Student: How does a binder grip a largely helical surface where greasy methionines and leucines lie beside charged and polar groups that are costly to strip of water? That is the problem posed by this chemotaxis phosphatase CheX-like domain-containing protein from Gammaproteobacteria.

The target is: MRNDILVPFVNETIAALESMANLKGESDILTYRDPLDVFIFKGFAVCIAAKTSSGISGKIVMNYDNQTAVAIGNRILTKMLGSFEGATELNDMVRDALAEFSNTAVGLATRHISEARHKIIFGAPVYLLNKEDCEFLLAGVKQIMTIPVDVKNIGRFYFSFLLQSNGE

The starting design, an 80-residue minibinder, is: SEQKIKNLLKVASEALDDLESVLDNNRDPVNISGYSFKFKPAAKLIAEELANSPGKYPKLEAEFIALKKRFAALEERIKQ

Folding the sequences together gives this model.
Amino acid sequence: MRNDILVPFVNETIAALESMANLKGESDILTYRDPLDVFIFKGFAVCIAAKTSSGISGKIVMNYDNQTAVAIGNRILTKMLGSFEGATELNDMVRDALAEFSNTAVGLATRHISEARHKIIFGAPVYLLNKEDCEFLLAGVKQIMTIPVDVKNIGRFYFSFLLQSNGE
Amino acid sequence: SEQKIKNLLKVASEALDDLESVLDNNRDPVNISGYSFKFKPAAKLIAEELANSPGKYPKLEAEFIALKKRFAALEERIKQ
């Protein structure tokens, strides 16, 4: 597995929790190979395509239950706007905040570029709004690696890397 | 309320100032994305407040329209 893809992205996401939301995130860097049929949509997800110059490609999926998504999104919006009454359910403003949060993590993780021999290219975040969207992503996936992130006083969300091509 | 609209207009205006500064200097794509995003939720809330009070704040509405035009111009600069 290419920990040089998923782990930097997770680390920059934890940094973005602090800078964008004043939230403390923690993660074990132990990754698990999940069975292909265990990937479970929890309410909201952001999908980010990832490719390397060596031909490894797949998707990074940041998967949230609704309560955790709303809580994180509200904190991002409160910090950005100075004050914010808070959403009580998942809405477009919360989804957009989480998408920008993911885009920030992508941009910062891109600085973790391998030296001369290859480059990691991340795509723009795309929403996954239901189980069908997630099931469509699983077509052609060969391996799933997952790292949970605990957000202090908020909840847990999950980073999964859905490997589609290993470049061989 | 009028003060809520004024506060949001300030947030939106500062986001565009920062976006323009990044475009003028280093074109850092993370900052371009972040400042563009900062404008959007502020603009959405301003539009909602104005829609709830139609015609009550014509000067603030004119200011909002000008900010939207400014953002559109900055979006064109991003493409360059």

Tutor: The binder meets that surface mainly through its second helix, mixing nonpolar contacts with hydrogen bonds. Every structure and binding change here is a computer prediction, not a measurement. Each variant is made from the incumbent, the best design so far, and compared with it.

Student: In the binder's second helix, Phe37 lies against target Met80, Asp96, Ala97 and Glu100. What does Phe37→Val do?

Tutor: The variant scores far below the starting design and has no reliable bound arrangement. Valine is probably too short to cover the surface that the ring spans.

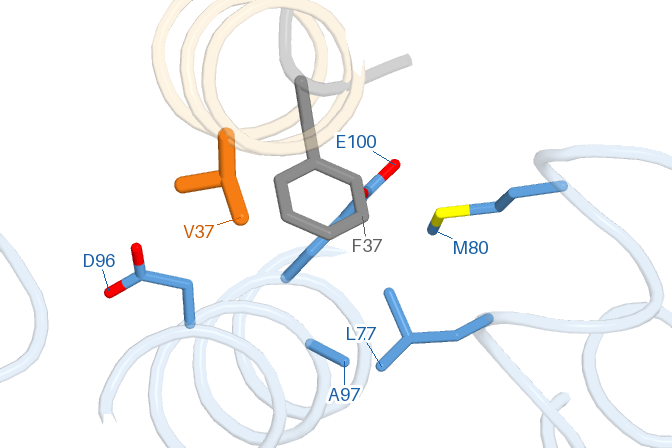
Phe37→Val, with the old side chain in gray, the new one in orange, and target Leu77, Met80, Asp96, Ala97 and Glu100 in blue. Only one of the repeated predictions is pictured each time, with dashes for its possible hydrogen bonds; the description keeps to bonds found in a majority of the models.

Student: A turn earlier, Ser33 hydrogen-bonds to target Glu100 and Asn103. How about Ser33→Asp?

Tutor: It scores below the incumbent, and its placement on the target is uncertain. A likely cause is repulsion between the new carboxylate and that of Glu100.

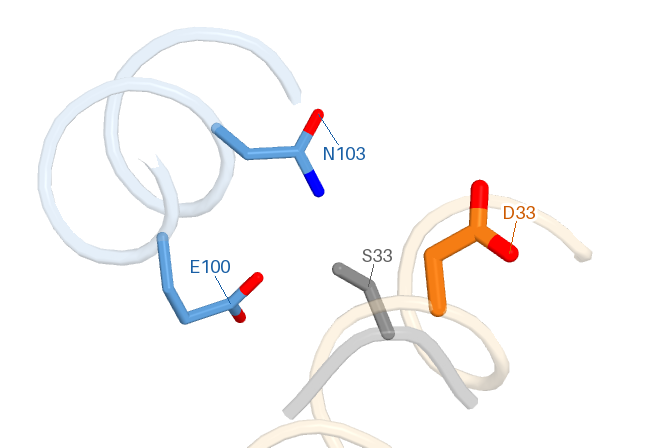
Ser33→Asp, overlaid on the earlier design's pose, with target Glu100 and Asn103.

Student: Binder Pro29, at the start of that helix, makes no consistent contact with the target. What happens with Pro29→Lys?

Tutor: The score falls far below the incumbent's, with no convincing docked structure. Contacts do not explain this. Proline often suits the first turn of a helix, so its rigidity may help position the residues that follow.

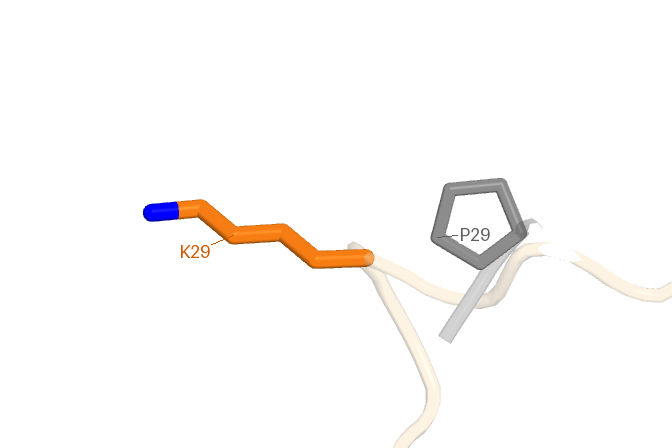
Pro29→Lys, overlaid on the earlier design's pose, with no target residue near enough to draw.

Student: Lys38, also in the second helix, rests on target Met80. And Lys38→Ser?

Tutor: That scores far below the incumbent, and the binder cannot be placed with confidence. Lysine has a long hydrocarbon stem beneath its charge, and serine probably cannot replace it against methionine.

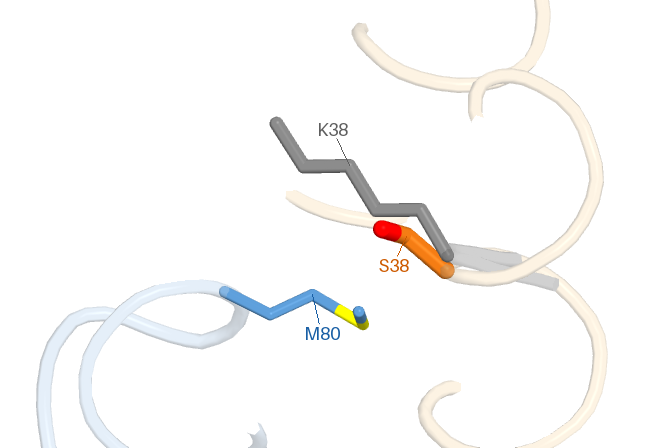
Lys38→Ser, superimposed on the earlier design's pose, beside target Met80.

Student: One turn along, Ala42 just grazes target Leu81. How does Ala42→Ile fare?

Tutor: Far below the incumbent, with no dependable picture of the complex. A light contact need not mean spare room: isoleucine may crowd either the target or the binder's own neighbouring residues.

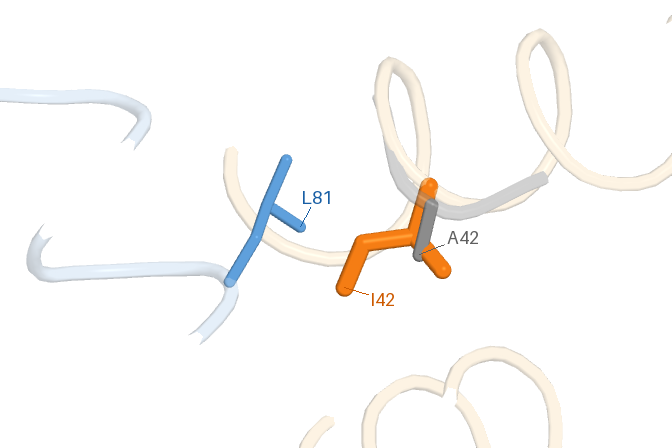
Ala42→Ile, laid onto the earlier design's pose, beside target Leu81.

Student: Val30, early in the second helix, sits against target Gly107. What comes of Val30→Ser?

Tutor: This variant scores below the incumbent, and its binding geometry is unresolved. Glycine leaves the target's backbone exposed, and valine plausibly covers that patch better than a small, polar serine.

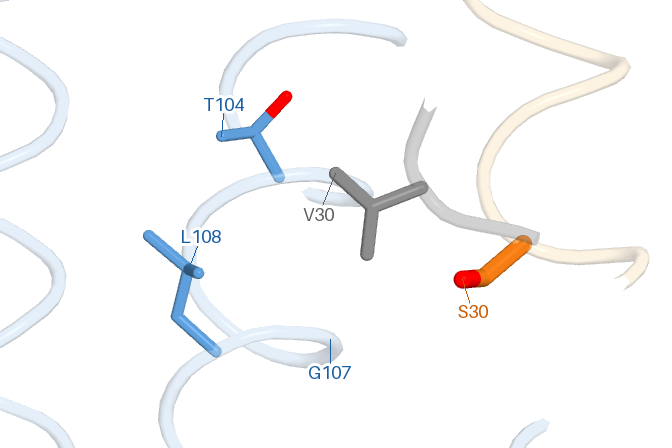
Val30→Ser with target Thr104, Gly107 and Leu108.

Student: Back to binder Lys38 and its contact with target Met80. What about Lys38→Glu?

Tutor: It lands far below the incumbent, without a trustworthy pose. Serine and glutamate both shorten the nonpolar stem and remove the positive charge near an acidic stretch of the target. Either loss could matter, and these variants do not separate them.

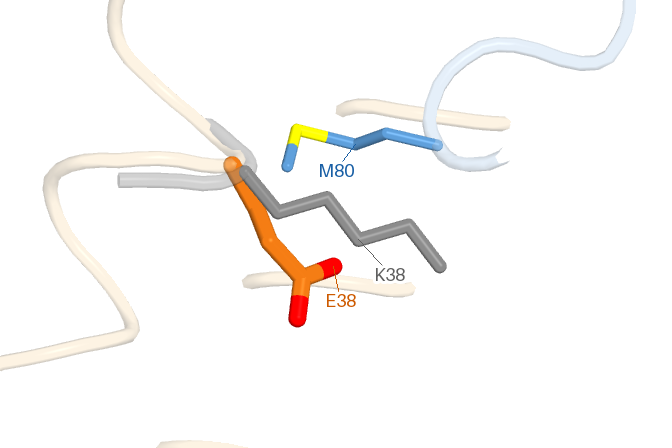
Lys38→Glu, overlaid on the earlier design's pose, with target Met80.

Student: And Ala42→Val, where the binder's alanine brushes target Leu81?

Tutor: Valine scores far below the incumbent too, leaving the new contacts uncertain. Like isoleucine, it is larger than alanine and branches next to the backbone. The position may need alanine's small size, its preference for helices, or both.

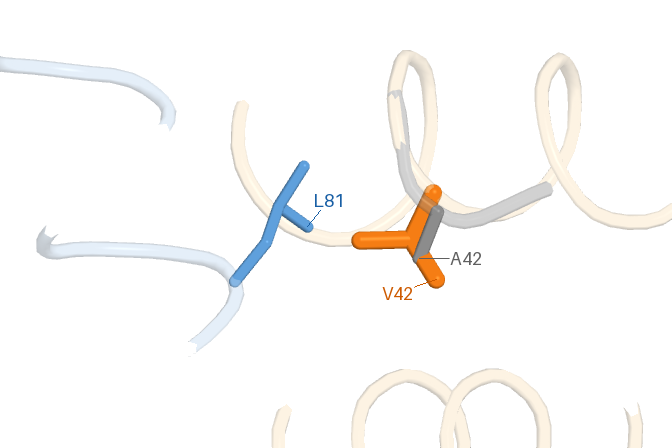
Ala42→Val, superimposed on the earlier design's pose, with target Leu81.

Student: What does Ser33→Asn do, given the serine's hydrogen bonds to target Glu100 and Asn103?

Tutor: It scores about level with the starting design, which remains the incumbent. Asn33 only skims those residues, so the serine's hydrogen bonds appear dispensable. Since asparagine is close to aspartate in size, charge looks the likelier trouble with Ser33→Asp.

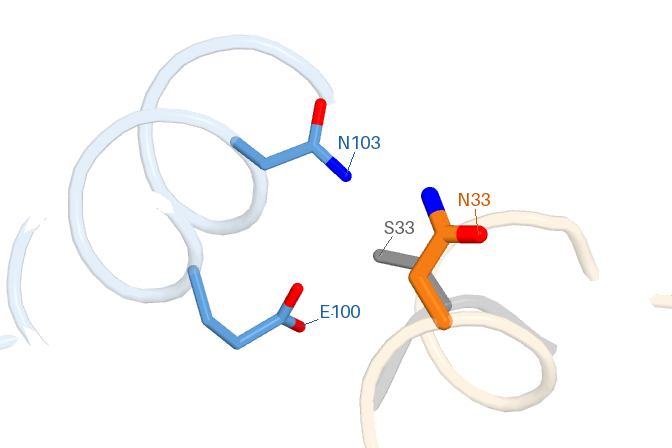
Ser33→Asn with target Glu100 and Asn103.

Student: Next door, binder Gly34 makes a backbone hydrogen bond to target Glu100. What follows from Gly34→Tyr?

Tutor: The variant scores far above the incumbent and takes its place. Tyr34 keeps the backbone bond and settles against target Met20 and Met80. Methionine's flexible, polarizable side chain suits an aromatic ring, so filling space that glycine leaves empty probably accounts for the predicted gain in binding. Elsewhere, a salt bridge appears between binder Lys4 and target Glu85.

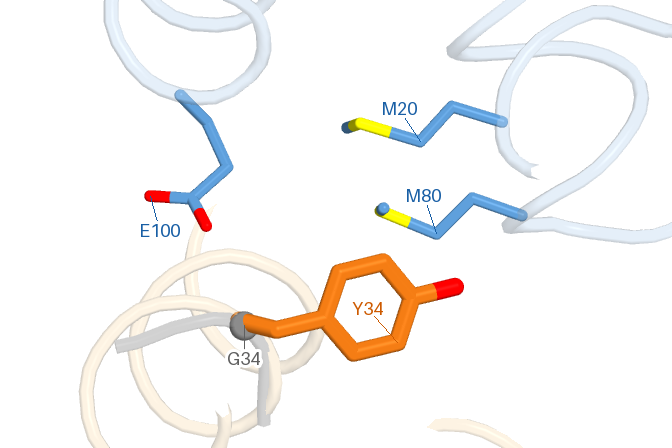
Gly34→Tyr with target Met20, Met80 and Glu100.

Student: With Tyr34 carried forward, Val11 in the binder's first helix lightly touches target Met80 and Leu81. How does Val11→Leu compare?

Tutor: It scores below the incumbent. Leu11 does press against Leu81, but the salt bridge from binder Lys4 to target Glu85 disappears. The longer side chain may shift the first helix, costing more than the closer contact earns.

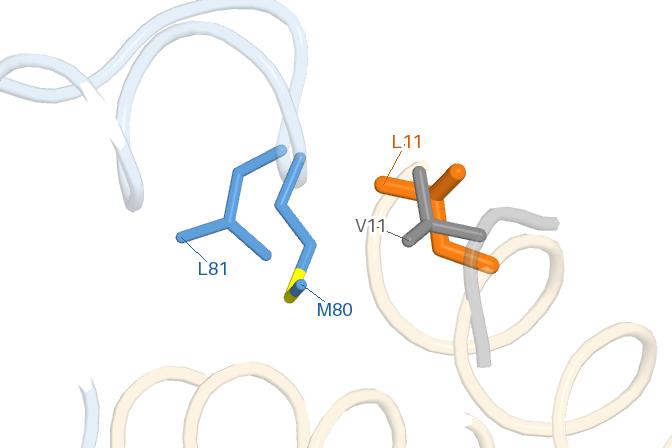
Val11→Leu with target Met80 and Leu81.

Student: Asp28, in the loop before the second helix, forms a salt bridge with target Arg111 in the incumbent. What about Asp28→His?

Tutor: The result is a score below the incumbent's. His28 makes only glancing contact with Arg111, and a mostly neutral histidine presumably cannot replace the attraction between opposite charges.

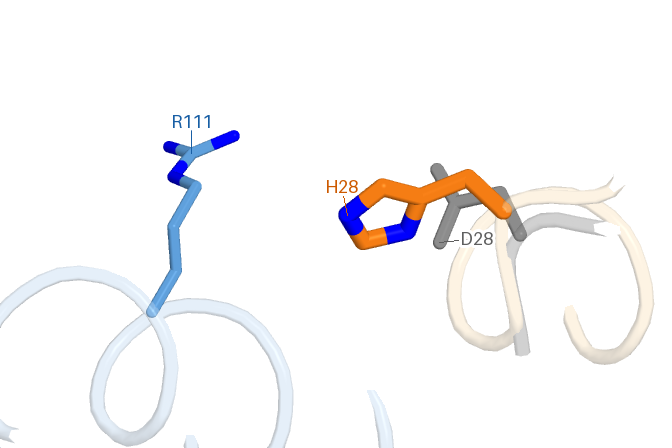
Asp28→His with target Arg111.

Student: Asn26, in the first helix, has no lasting contact with the target. Does Asn26→Asp change anything?

Tutor: The score is essentially unchanged, and the edit is not kept. Asp26 finds no regular partner on the target either, which may be why the added charge matters little.

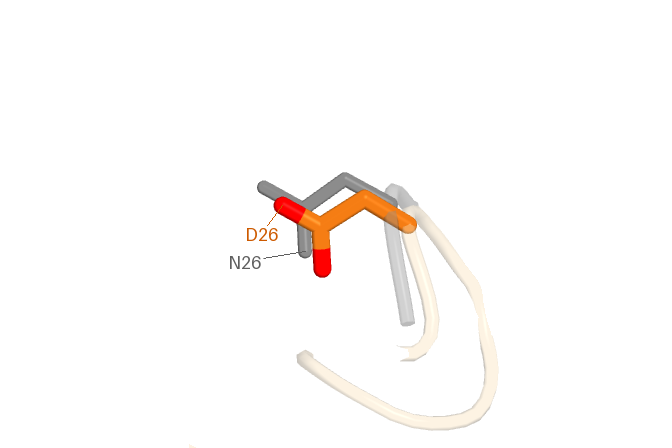
Asn26→Asp, with no target residue close enough to show.

Student: Pro41, within the second helix, lies against target Leu77 and Leu81. Where does Pro41→Val come out?

Tutor: Far above the incumbent, so Val41 joins Tyr34 in the design carried forward. Valine keeps both leucine contacts and adds target Met93, although binder Ser33 loses its hydrogen bond to target Asn103. Valine probably fits this hydrophobic patch better, and it restores a backbone NH that may steady the helix.

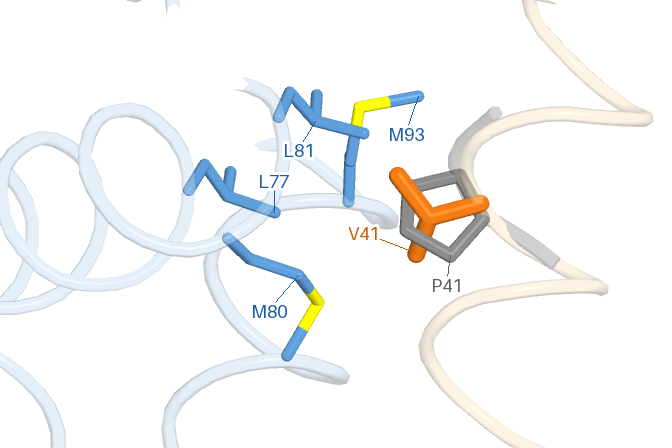
Pro41→Val with target Leu77, Met80, Leu81 and Met93.

Student: Binder Val30 now contacts target Thr104 and Gly107. What is the effect of Val30→His?

Tutor: It scores far below the incumbent. His30 still meets Gly107 but loses Thr104. Taken with the serine variant, this suggests that a compact nonpolar side chain suits the spot better than a polar one, small or large.

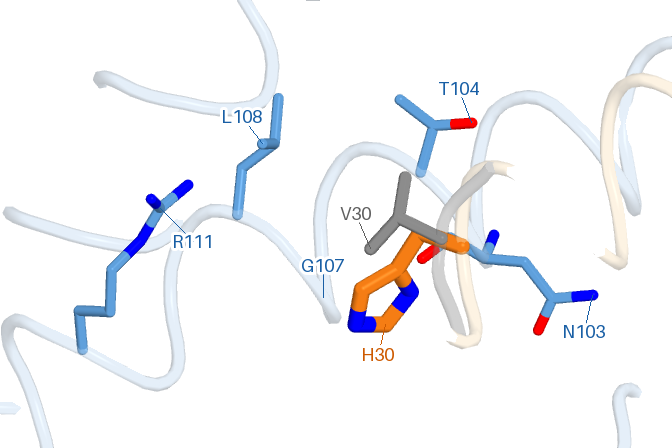
Val30→His with target Asn103, Thr104, Gly107, Leu108 and Arg111.

Student: Binder Val41 nestles against target Leu77, Leu81 and Met93. How does Val41→Phe do?

Tutor: This one scores far below the incumbent. The ring keeps those contacts and adds target Met80, but binder Lys44 and Leu45 both lose target Met93. Its bulk may prop that part of the helix away from the surface.

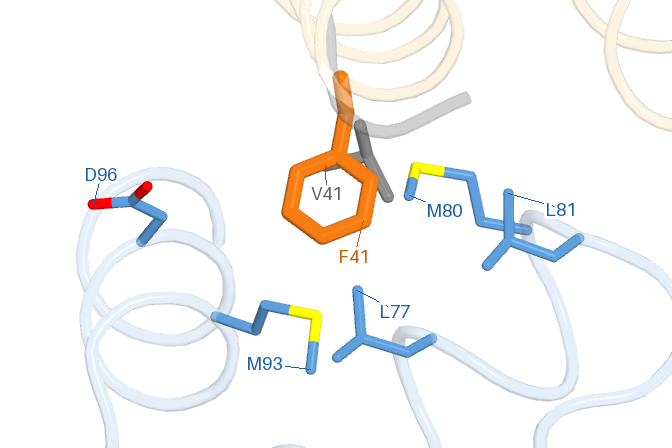
Val41→Phe with target Leu77, Met80, Leu81, Met93 and Asp96.

Student: Which design is best overall?

Tutor: The one carrying Gly34→Tyr and Pro41→Val. It scores far above the start, and its interface is predicted with confidence, though the salt bridge from binder Lys4 is not among its contacts.

Its sequence is: SEQKIKNLLKVASEALDDLESVLDNNRDPVNISYYSFKFKVAAKLIAEELANSPGKYPKLEAEFIALKKRFAALEERIKQ

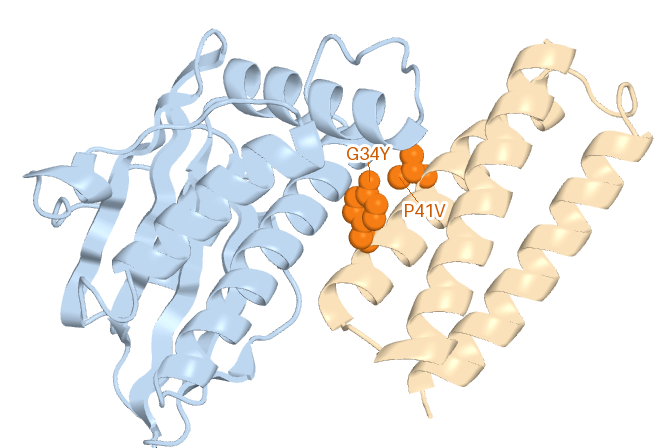
The whole final complex, with the target in pale blue, the binder in pale orange, and the side chains from Gly34→Tyr and Pro41→Val as orange spheres.

Student: So what does this target want from a binder?

Tutor: The predictions favor a helix with nonpolar side chains sized to each spot. That means aromatic rings at binder positions 34 and 37, with Tyr34 against target Met20 and Met80, and Phe37 spanning target Leu77, Met80, Asp96, Ala97 and Glu100. It means compact valines at 30, over target Thor104 and Gly107, and at 41, among target Leu77, Leu81 and Met93. Around these, binder Lys38 covers target Met80, while binder Lys44 and Leu45 meet target Met93. Among the polar contacts, the favored design keeps binder Asp28 paired with target Arg111, and a neutral residue at 33 beside target Glu100.

The same predictions argue against shrinking the binder's Phe37, enlarging Val11, placing a bulky ring at 41 or branched side chains at 42, and making 30 polar or 33 acidic. They also favor keeping Lys38 over serine or glutamate, and retaining Pro29 even though it has no consistent partner on the target.